The starting design was a nanobody that sat against a DUF2288 domain-containing protein, using all three CDR loops and a little of its framework.

Target sequence: MTDQTSTLYAKLLGETAQISWQELQPYFARGALLQVSAALDLVEAAQALAEDDRTKVAAWLGSGDLAKVDEARAEDFLARDPQLWAVVVAPWVLIQERGARTSSN

Starting nanobody: EVQLVESGGGVVQPGGSLRLSCAASGSISTMNILHWYRQAAGIERELIATIASSGYTDYVDSVKGRFTISRDNSENTMYLQMNSLRAEDTGLYYCAALRFGGGKSSHYWGQGTLVTVSS

Computed backbone of the complex, before any changes:
Amino acid sequence: MTDQTSTLYAKLLGETAQISWQELQPYFARGALLQVSAALDLVEAAQALAEDDRTKVAAWLGSGDLAKVDEARAEDFLARDPQLWAVVVAPWVLIQERGARTSSN
Amino acid sequence: EVQLVESGGGVVQPGGSLRLSCAASGSISTMNILHWYRQAAGIERELIATIASSGYTDYVDSVKGRFTISRDNSENTMYLQMNSLRAEDTGLYYCAALRFGGGKSSHYWGQGTLVTVSS
């Protein structure tokens, strides 16, 4: 469920951007990429991290809705070059594939 | 269009210090992330220091405690203070900036400045 009232949410929404996998590779190399599933609002995930909302973050890590990008996923992104959206919540760059759920390749 | 120009590189003895500067032709206050990268001979370019728009900083382990990234938005300049330099710090140092906004990403790179640490 998206929190729509926060000044921080609006700021983060304005800072989302489309970005290519090629541009994300340095962040992958440093272990700084978190993937957000299509089931979540990318900006809500970013806000929860920025606010240190440990309950939400722990739940999403447990469900797999939020996860570090691993080598298998990186190879898939390289091969498919999908449209990715990103937002920065340092030290993380959160990414989300537009319009995709993780139910199929 | 933003251009980045590094300066401050040079030859220094082990244990010495250098301060690198990265001057921008436009505002750095709109950049989501500012970085320093380095490239040693025979090694891929490595991200070594990051400063986010929030002021949050992060470093690779090999430079933690020795290098400090900072920025001065009023001068449109980012800095890397390098202390306790070692031979393995020799390399070409690049500044970079990433801006997100309006659904677009823009990535800017400098040309690099050479740091040589030798006895």

Every structure and outcome here came from computational prediction, not from an experiment. Residues are numbered sequentially along each chain, not by an antibody scheme, and all mutations were in the binder.

In CDR1, Ile33 lay against target Tyr27 and Val88, while His35 touched and hydrogen-bonded to that tyrosine. Tyr56 of CDR2 covered the target loop at Ala90 and Pro91, and framework residues Leu47 and Val60 met target Arg30. In CDR3, Leu98 leaned on target Tyr27, and Phe100 spread across target Glu15, Ala17, Ile19, Ala86, Val87 and Val88. Further along, Gly103 and Ser105 hydrogen-bonded to target Gln18.

The first variant, p.Ile33Glu in CDR1, gave a predicted loss. Isoleucine had rested on target Tyr27 and Val88, whereas the glutamate variant could not be placed reliably. A carboxylate was probably costly to bury against an aromatic ring and a hydrocarbon side chain.

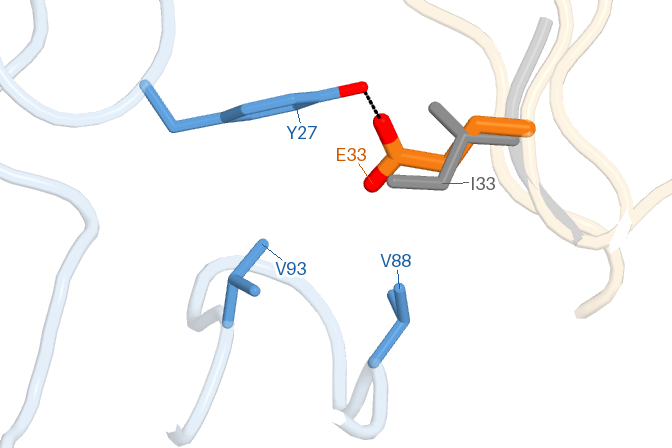
The p.Ile33Glu mutation beside target Tyr27, Val88 and Val93, with the old side chain gray, the new one orange and target residues blue. In every panel, a dashed line is a polar contact in that particular model; the discussion ignores those that don't recur across predictions.

In CDR3, p.Ser105Leu was expected to make a weaker binder than the start. Serine had touched target Ile19 and hydrogen-bonded to target Glu23 and the backbone of Gln18. With leucine the pose became uncertain, plausibly because this larger side chain has no hydroxyl to offer those partners.

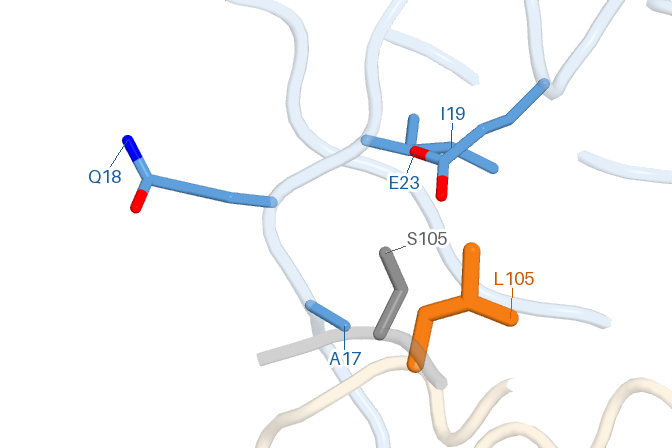
The p.Ser105Leu mutation with target Ala17, Gln18, Ile19 and Glu23.

The predicted effect of p.Gly103Val, in the same loop, was negative. Glycine had made a main-chain hydrogen bond with the backbone of target Gln18, and no dependable complex emerged with valine. A branched side chain may have crowded the target or restricted the shape of the loop.

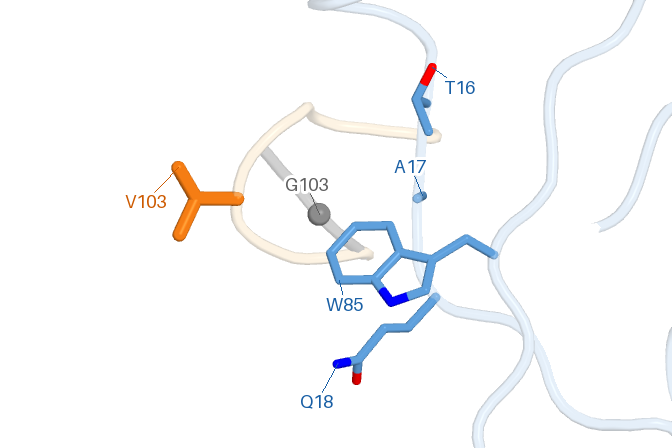
The p.Gly103Val mutation with target Thr16, Ala17, Gln18 and Trp85.

The CDR1 mutation p.Asn32Arg brought a predicted loss. Asparagine had only grazed target Glu15 and Val88. Although arginine can pair with glutamate, the variant had no convincing pose to support such a pairing, and its length may have been hard to accommodate.

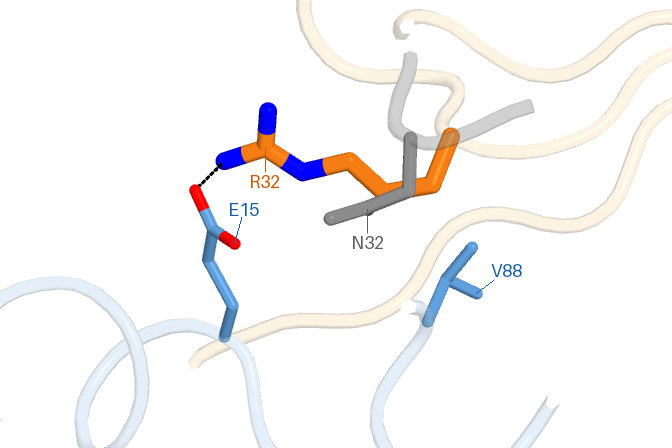
The p.Asn32Arg mutation near target Glu15 and Val88.

With p.Ser105Tyr, the nanobody was expected to bind more weakly than the start. Serine's links to target Gln18, Ile19 and Glu23 gave way to an uncertain placement. Tyrosine keeps a hydroxyl but holds it much farther out, so, taken with leucine, this suggested a site suited to a small polar residue.

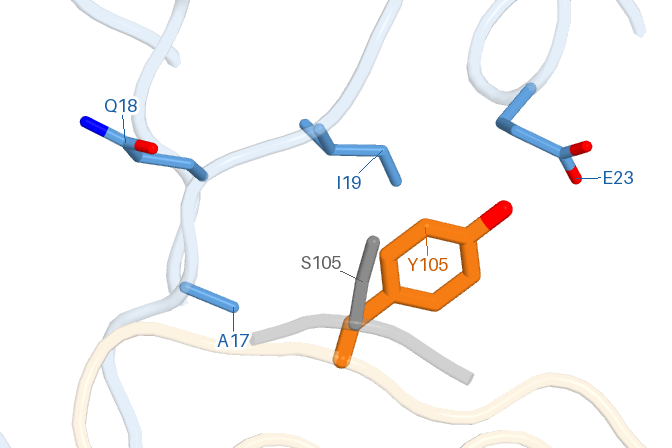
The p.Ser105Tyr mutation with target Ala17, Gln18, Ile19 and Glu23.

Back in CDR1, p.His35Tyr had a negative predicted effect. Histidine had both contacted and hydrogen-bonded to target Tyr27, and the variant could not be positioned with confidence. The longer phenol probably could not put its polar group where the imidazole had.

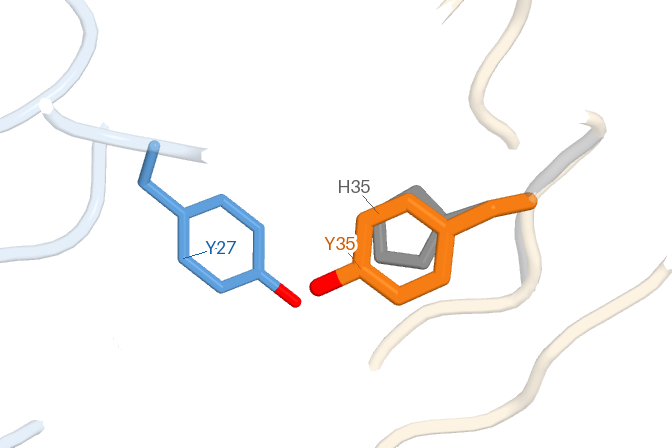
The p.His35Tyr variant laid onto the earlier design's pose, beside target Tyr27.

At the same position, p.His35Phe was a predicted loss, leaving the start as the best design so far. No trustworthy pose was obtained. Phenylalanine cannot reproduce histidine's hydrogen bond to target Tyr27, which suggested that an aromatic ring alone was insufficient.

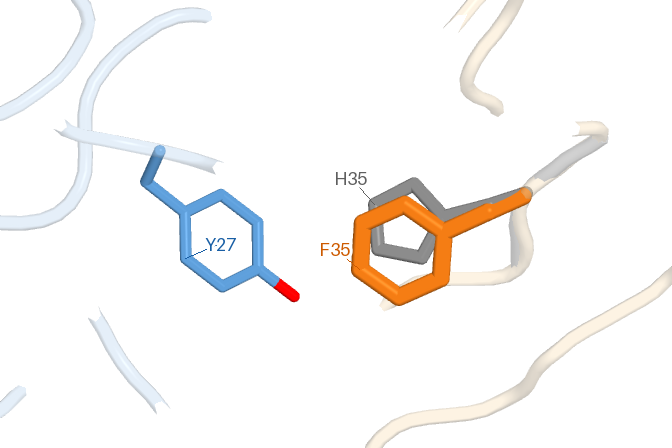
The p.His35Phe variant laid onto the earlier design's pose, beside target Tyr27.

In CDR2, p.Ser54Asn gave a predicted gain and was carried forward. Serine had made no consistent contact, while asparagine just reached target Ala90. The longer amide may have suited the edge of that target loop, though so light a touch explained little.

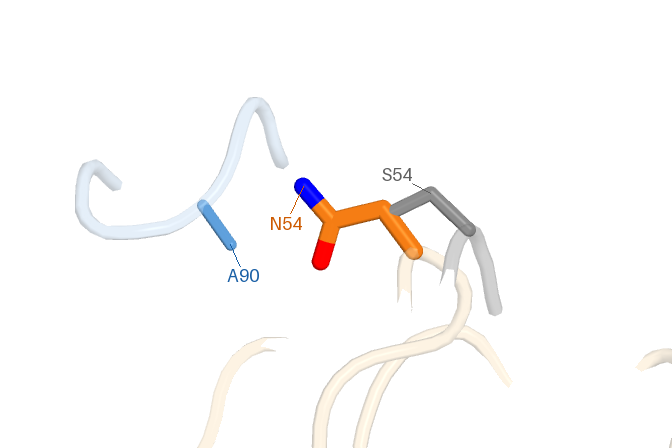
The p.Ser54Asn mutation near target Ala90.

On that background, p.Asn54Arg produced a large predicted loss. The light contact with target Ala90 gave way to a complex with no reliable arrangement. The position seemed to favor a modest, neutral amide, with arginine perhaps too long or unsuitably charged, and Asn54 stayed.

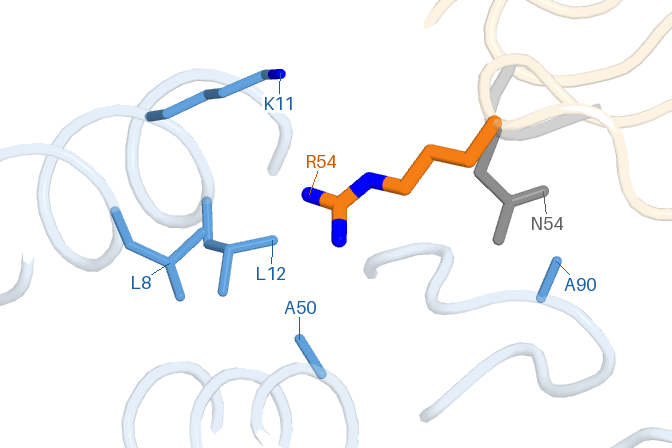
The p.Asn54Arg mutation with target Leu8, Lys11, Leu12, Ala50 and Ala90.

The predicted effect of p.Tyr59Glu, also in CDR2, was about neutral, and it was not kept. The tyrosine's backbone had hydrogen-bonded to target Arg30, whereas glutamate made no persistent contact despite its complementary charge. That backbone bond apparently contributed little.

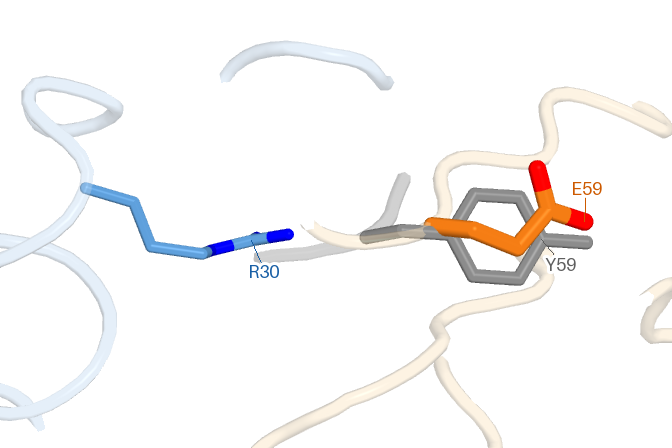
The p.Tyr59Glu mutation near target Arg30.

The CDR3 variant p.Phe100Leu was expected to be a stronger binder and became the best design so far. Leucine kept contact with target Ala17, Ala86 and Val87 but gave up Glu15, Ile19 and Val88. Elsewhere, binder Asn32 settled against target Val88, and new backbone hydrogen bonds joined binder Gly102 to target Gly14 and binder Ser105 to target Gln18. The smaller side chain probably let the surrounding loops seat more closely, which would explain a benefit from a residue that itself touched less.

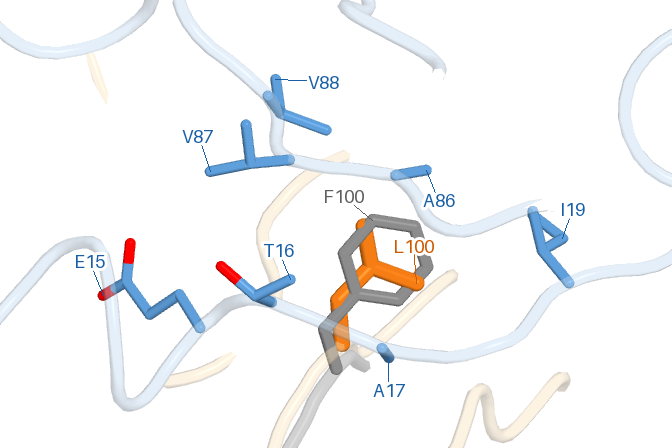
The p.Phe100Leu mutation among target Glu15, Ala17, Ile19, Ala86, Val87 and Val88.

Next door, p.Gly101Ala had a positive predicted effect and was retained. Glycine had brushed target Gly14, Glu15 and Ala17, and alanine brushed only Gly14 and Ala17, so the contacts did not account for the result. The methyl group may have reduced the flexibility of CDR3.

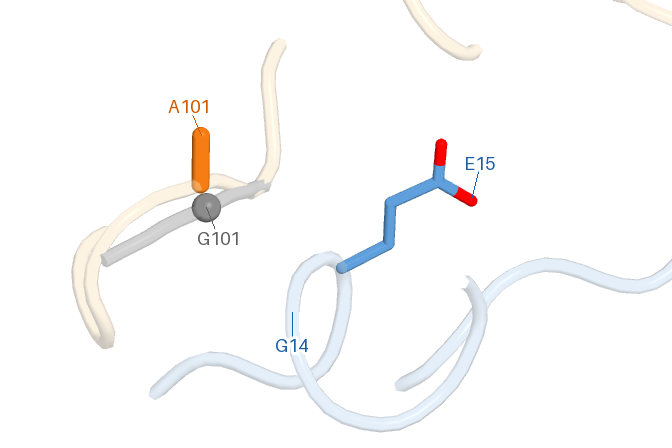
The p.Gly101Ala mutation near target Gly14 and Glu15.

In CDR1, p.Ile33Met yielded a predicted gain and joined the best design so far. Methionine lay against target Tyr27 and Val88, just as isoleucine had, so no new partner explained the difference. A longer nonpolar side chain, unbranched near the backbone, may have fitted this surface more comfortably.

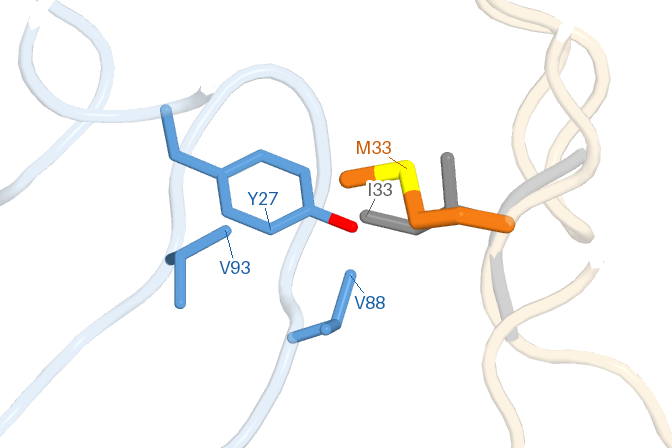
The p.Ile33Met mutation with target Tyr27, Val88 and Val93.

Predicted binding was essentially unchanged by p.Met33Phe, so methionine remained. The ring kept target Tyr27 and Val88 and extended to Val93, while binder Gly103 gained a backbone hydrogen bond with target Thr16. The extra contacts brought no net advantage, and the site appeared to accept either large hydrophobic residue.

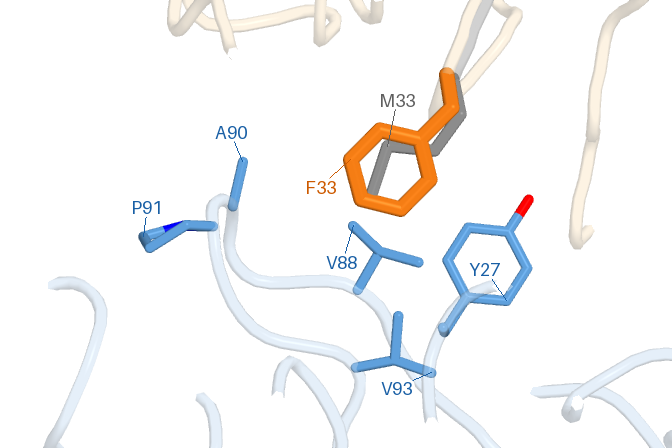
The p.Met33Phe mutation with target Tyr27, Val88, Ala90, Pro91 and Val93.

When p.His35Tyr was made on the best design so far, the predicted loss was large. Where histidine had pressed against target Tyr27 and hydrogen-bonded to it, tyrosine scarcely made contact. The backbone bond between binder Ser105 and target Gln18 also disappeared, suggesting that the bulkier ring disturbed the fit as far away as CDR3.

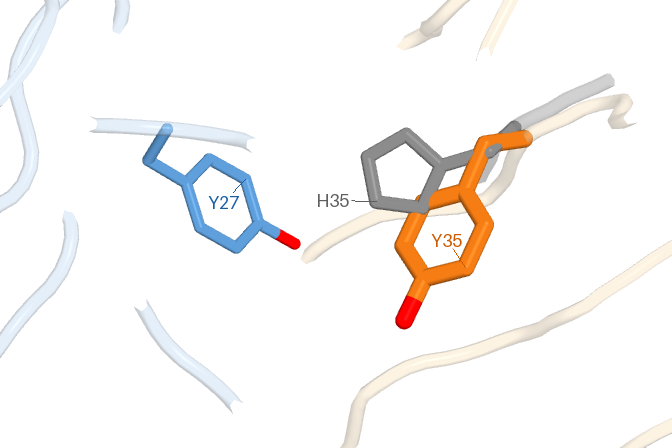
The p.His35Tyr mutation beside target Tyr27.

The variant p.Leu100Val was expected to be a much weaker binder. Valine kept target Ala17 but exchanged Ala86 and Val87 for Thr16 and Val88. Binder Gly103 acquired a backbone bond with target Thr16, while binder Ser105 lost its hydrogen bond to target Glu23. Valine was probably too short to occupy leucine's place without shifting the loop.

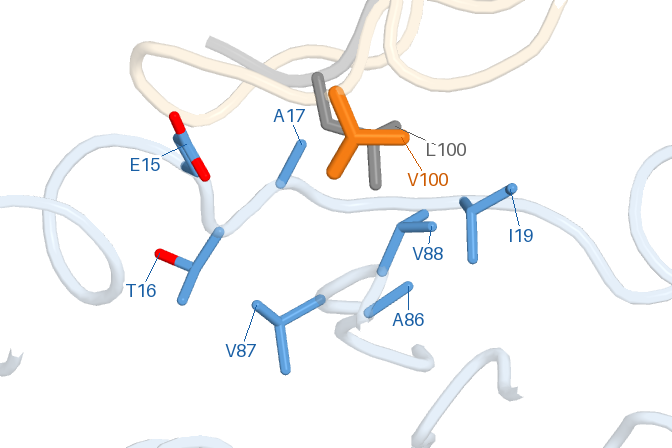
The p.Leu100Val mutation among target Thr16, Ala17, Ala86, Val87 and Val88.

For p.Leu100Pro, the predicted effect was strongly negative. Leucine had nestled against target Ala17, Ala86 and Val87, but the proline variant had no credible placement. Proline has less reach, lacks a backbone NH and constrains the chain, any of which could have unsettled CDR3.

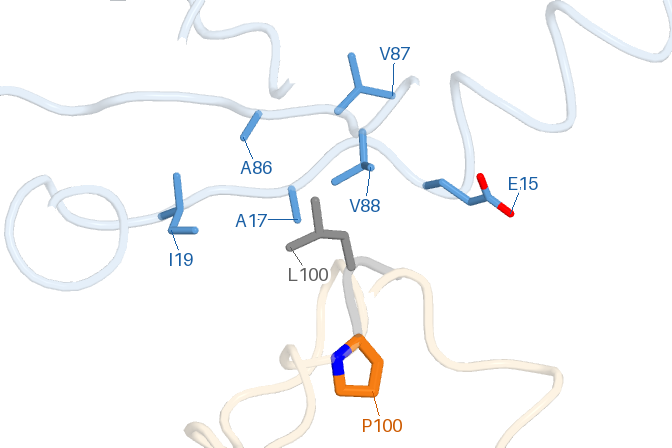
The p.Leu100Pro variant laid onto the earlier design's pose, near target Ala17, Ala86, Val87 and Val88.

The mutation p.Leu100Tyr led to a large predicted loss, and leucine stayed. The pose was too uncertain to show what replaced the contacts with target Ala17, Ala86 and Val87. Tyrosine restored the bulk of phenylalanine and added a hydroxyl, probably a poor match for this mostly nonpolar patch.

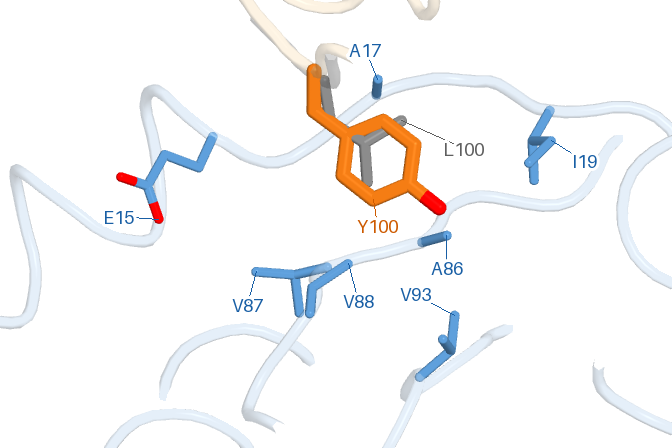
The p.Leu100Tyr mutation among target Ala17, Ile19, Ala86, Val87, Val88 and Val93.

The best design overall was p.Ile33Met + p.Ser54Asn + p.Phe100Leu + p.Gly101Ala. It was expected to be a far stronger binder than the start, and its interface was modelled with confidence.

Final nanobody: EVQLVESGGGVVQPGGSLRLSCAASGSISTMNMLHWYRQAAGIERELIATIASNGYTDYVDSVKGRFTISRDNSENTMYLQMNSLRAEDTGLYYCAALRLAGGKSSHYWGQGTLVTVSS

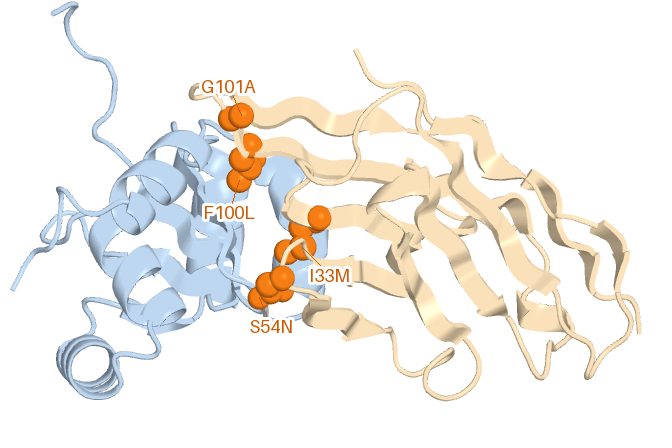
The whole final complex, with the target pale blue, the binder pale orange and the side chains that differ from the start as orange spheres.

In this complex, binder Asn54 hydrogen-bonded to the backbone of target Ala90, binder Asp58 formed a salt bridge with target Arg30, and binder His107 touched and hydrogen-bonded to target Glu23. Asp58 and His107, like the binder's packing residues Tyr56, Val60 and Leu98, were never varied, so their preferences remained untested.

Against this target, the predictions favored well-fitted hydrophobic side chains bordered by hydrogen bonds. On the binder, that meant leucine at position 100 to meet target Ala17, Ala86 and Val87, methionine or phenylalanine at 33 to cover target Tyr27 and Val88, and histidine at 35 to bond with that tyrosine. They also favored asparagine at 54 and small CDR3 residues, with alanine at 101, glycine at 103 and serine at 105, where the binder's backbone paired with the target loop and the serine reached target Glu23. They disfavored glutamate at binder position 33, arginine at 32 or 54, larger rings at 35, added bulk at 103 or 105, and aromatic residues, valine or proline in place of Leu100.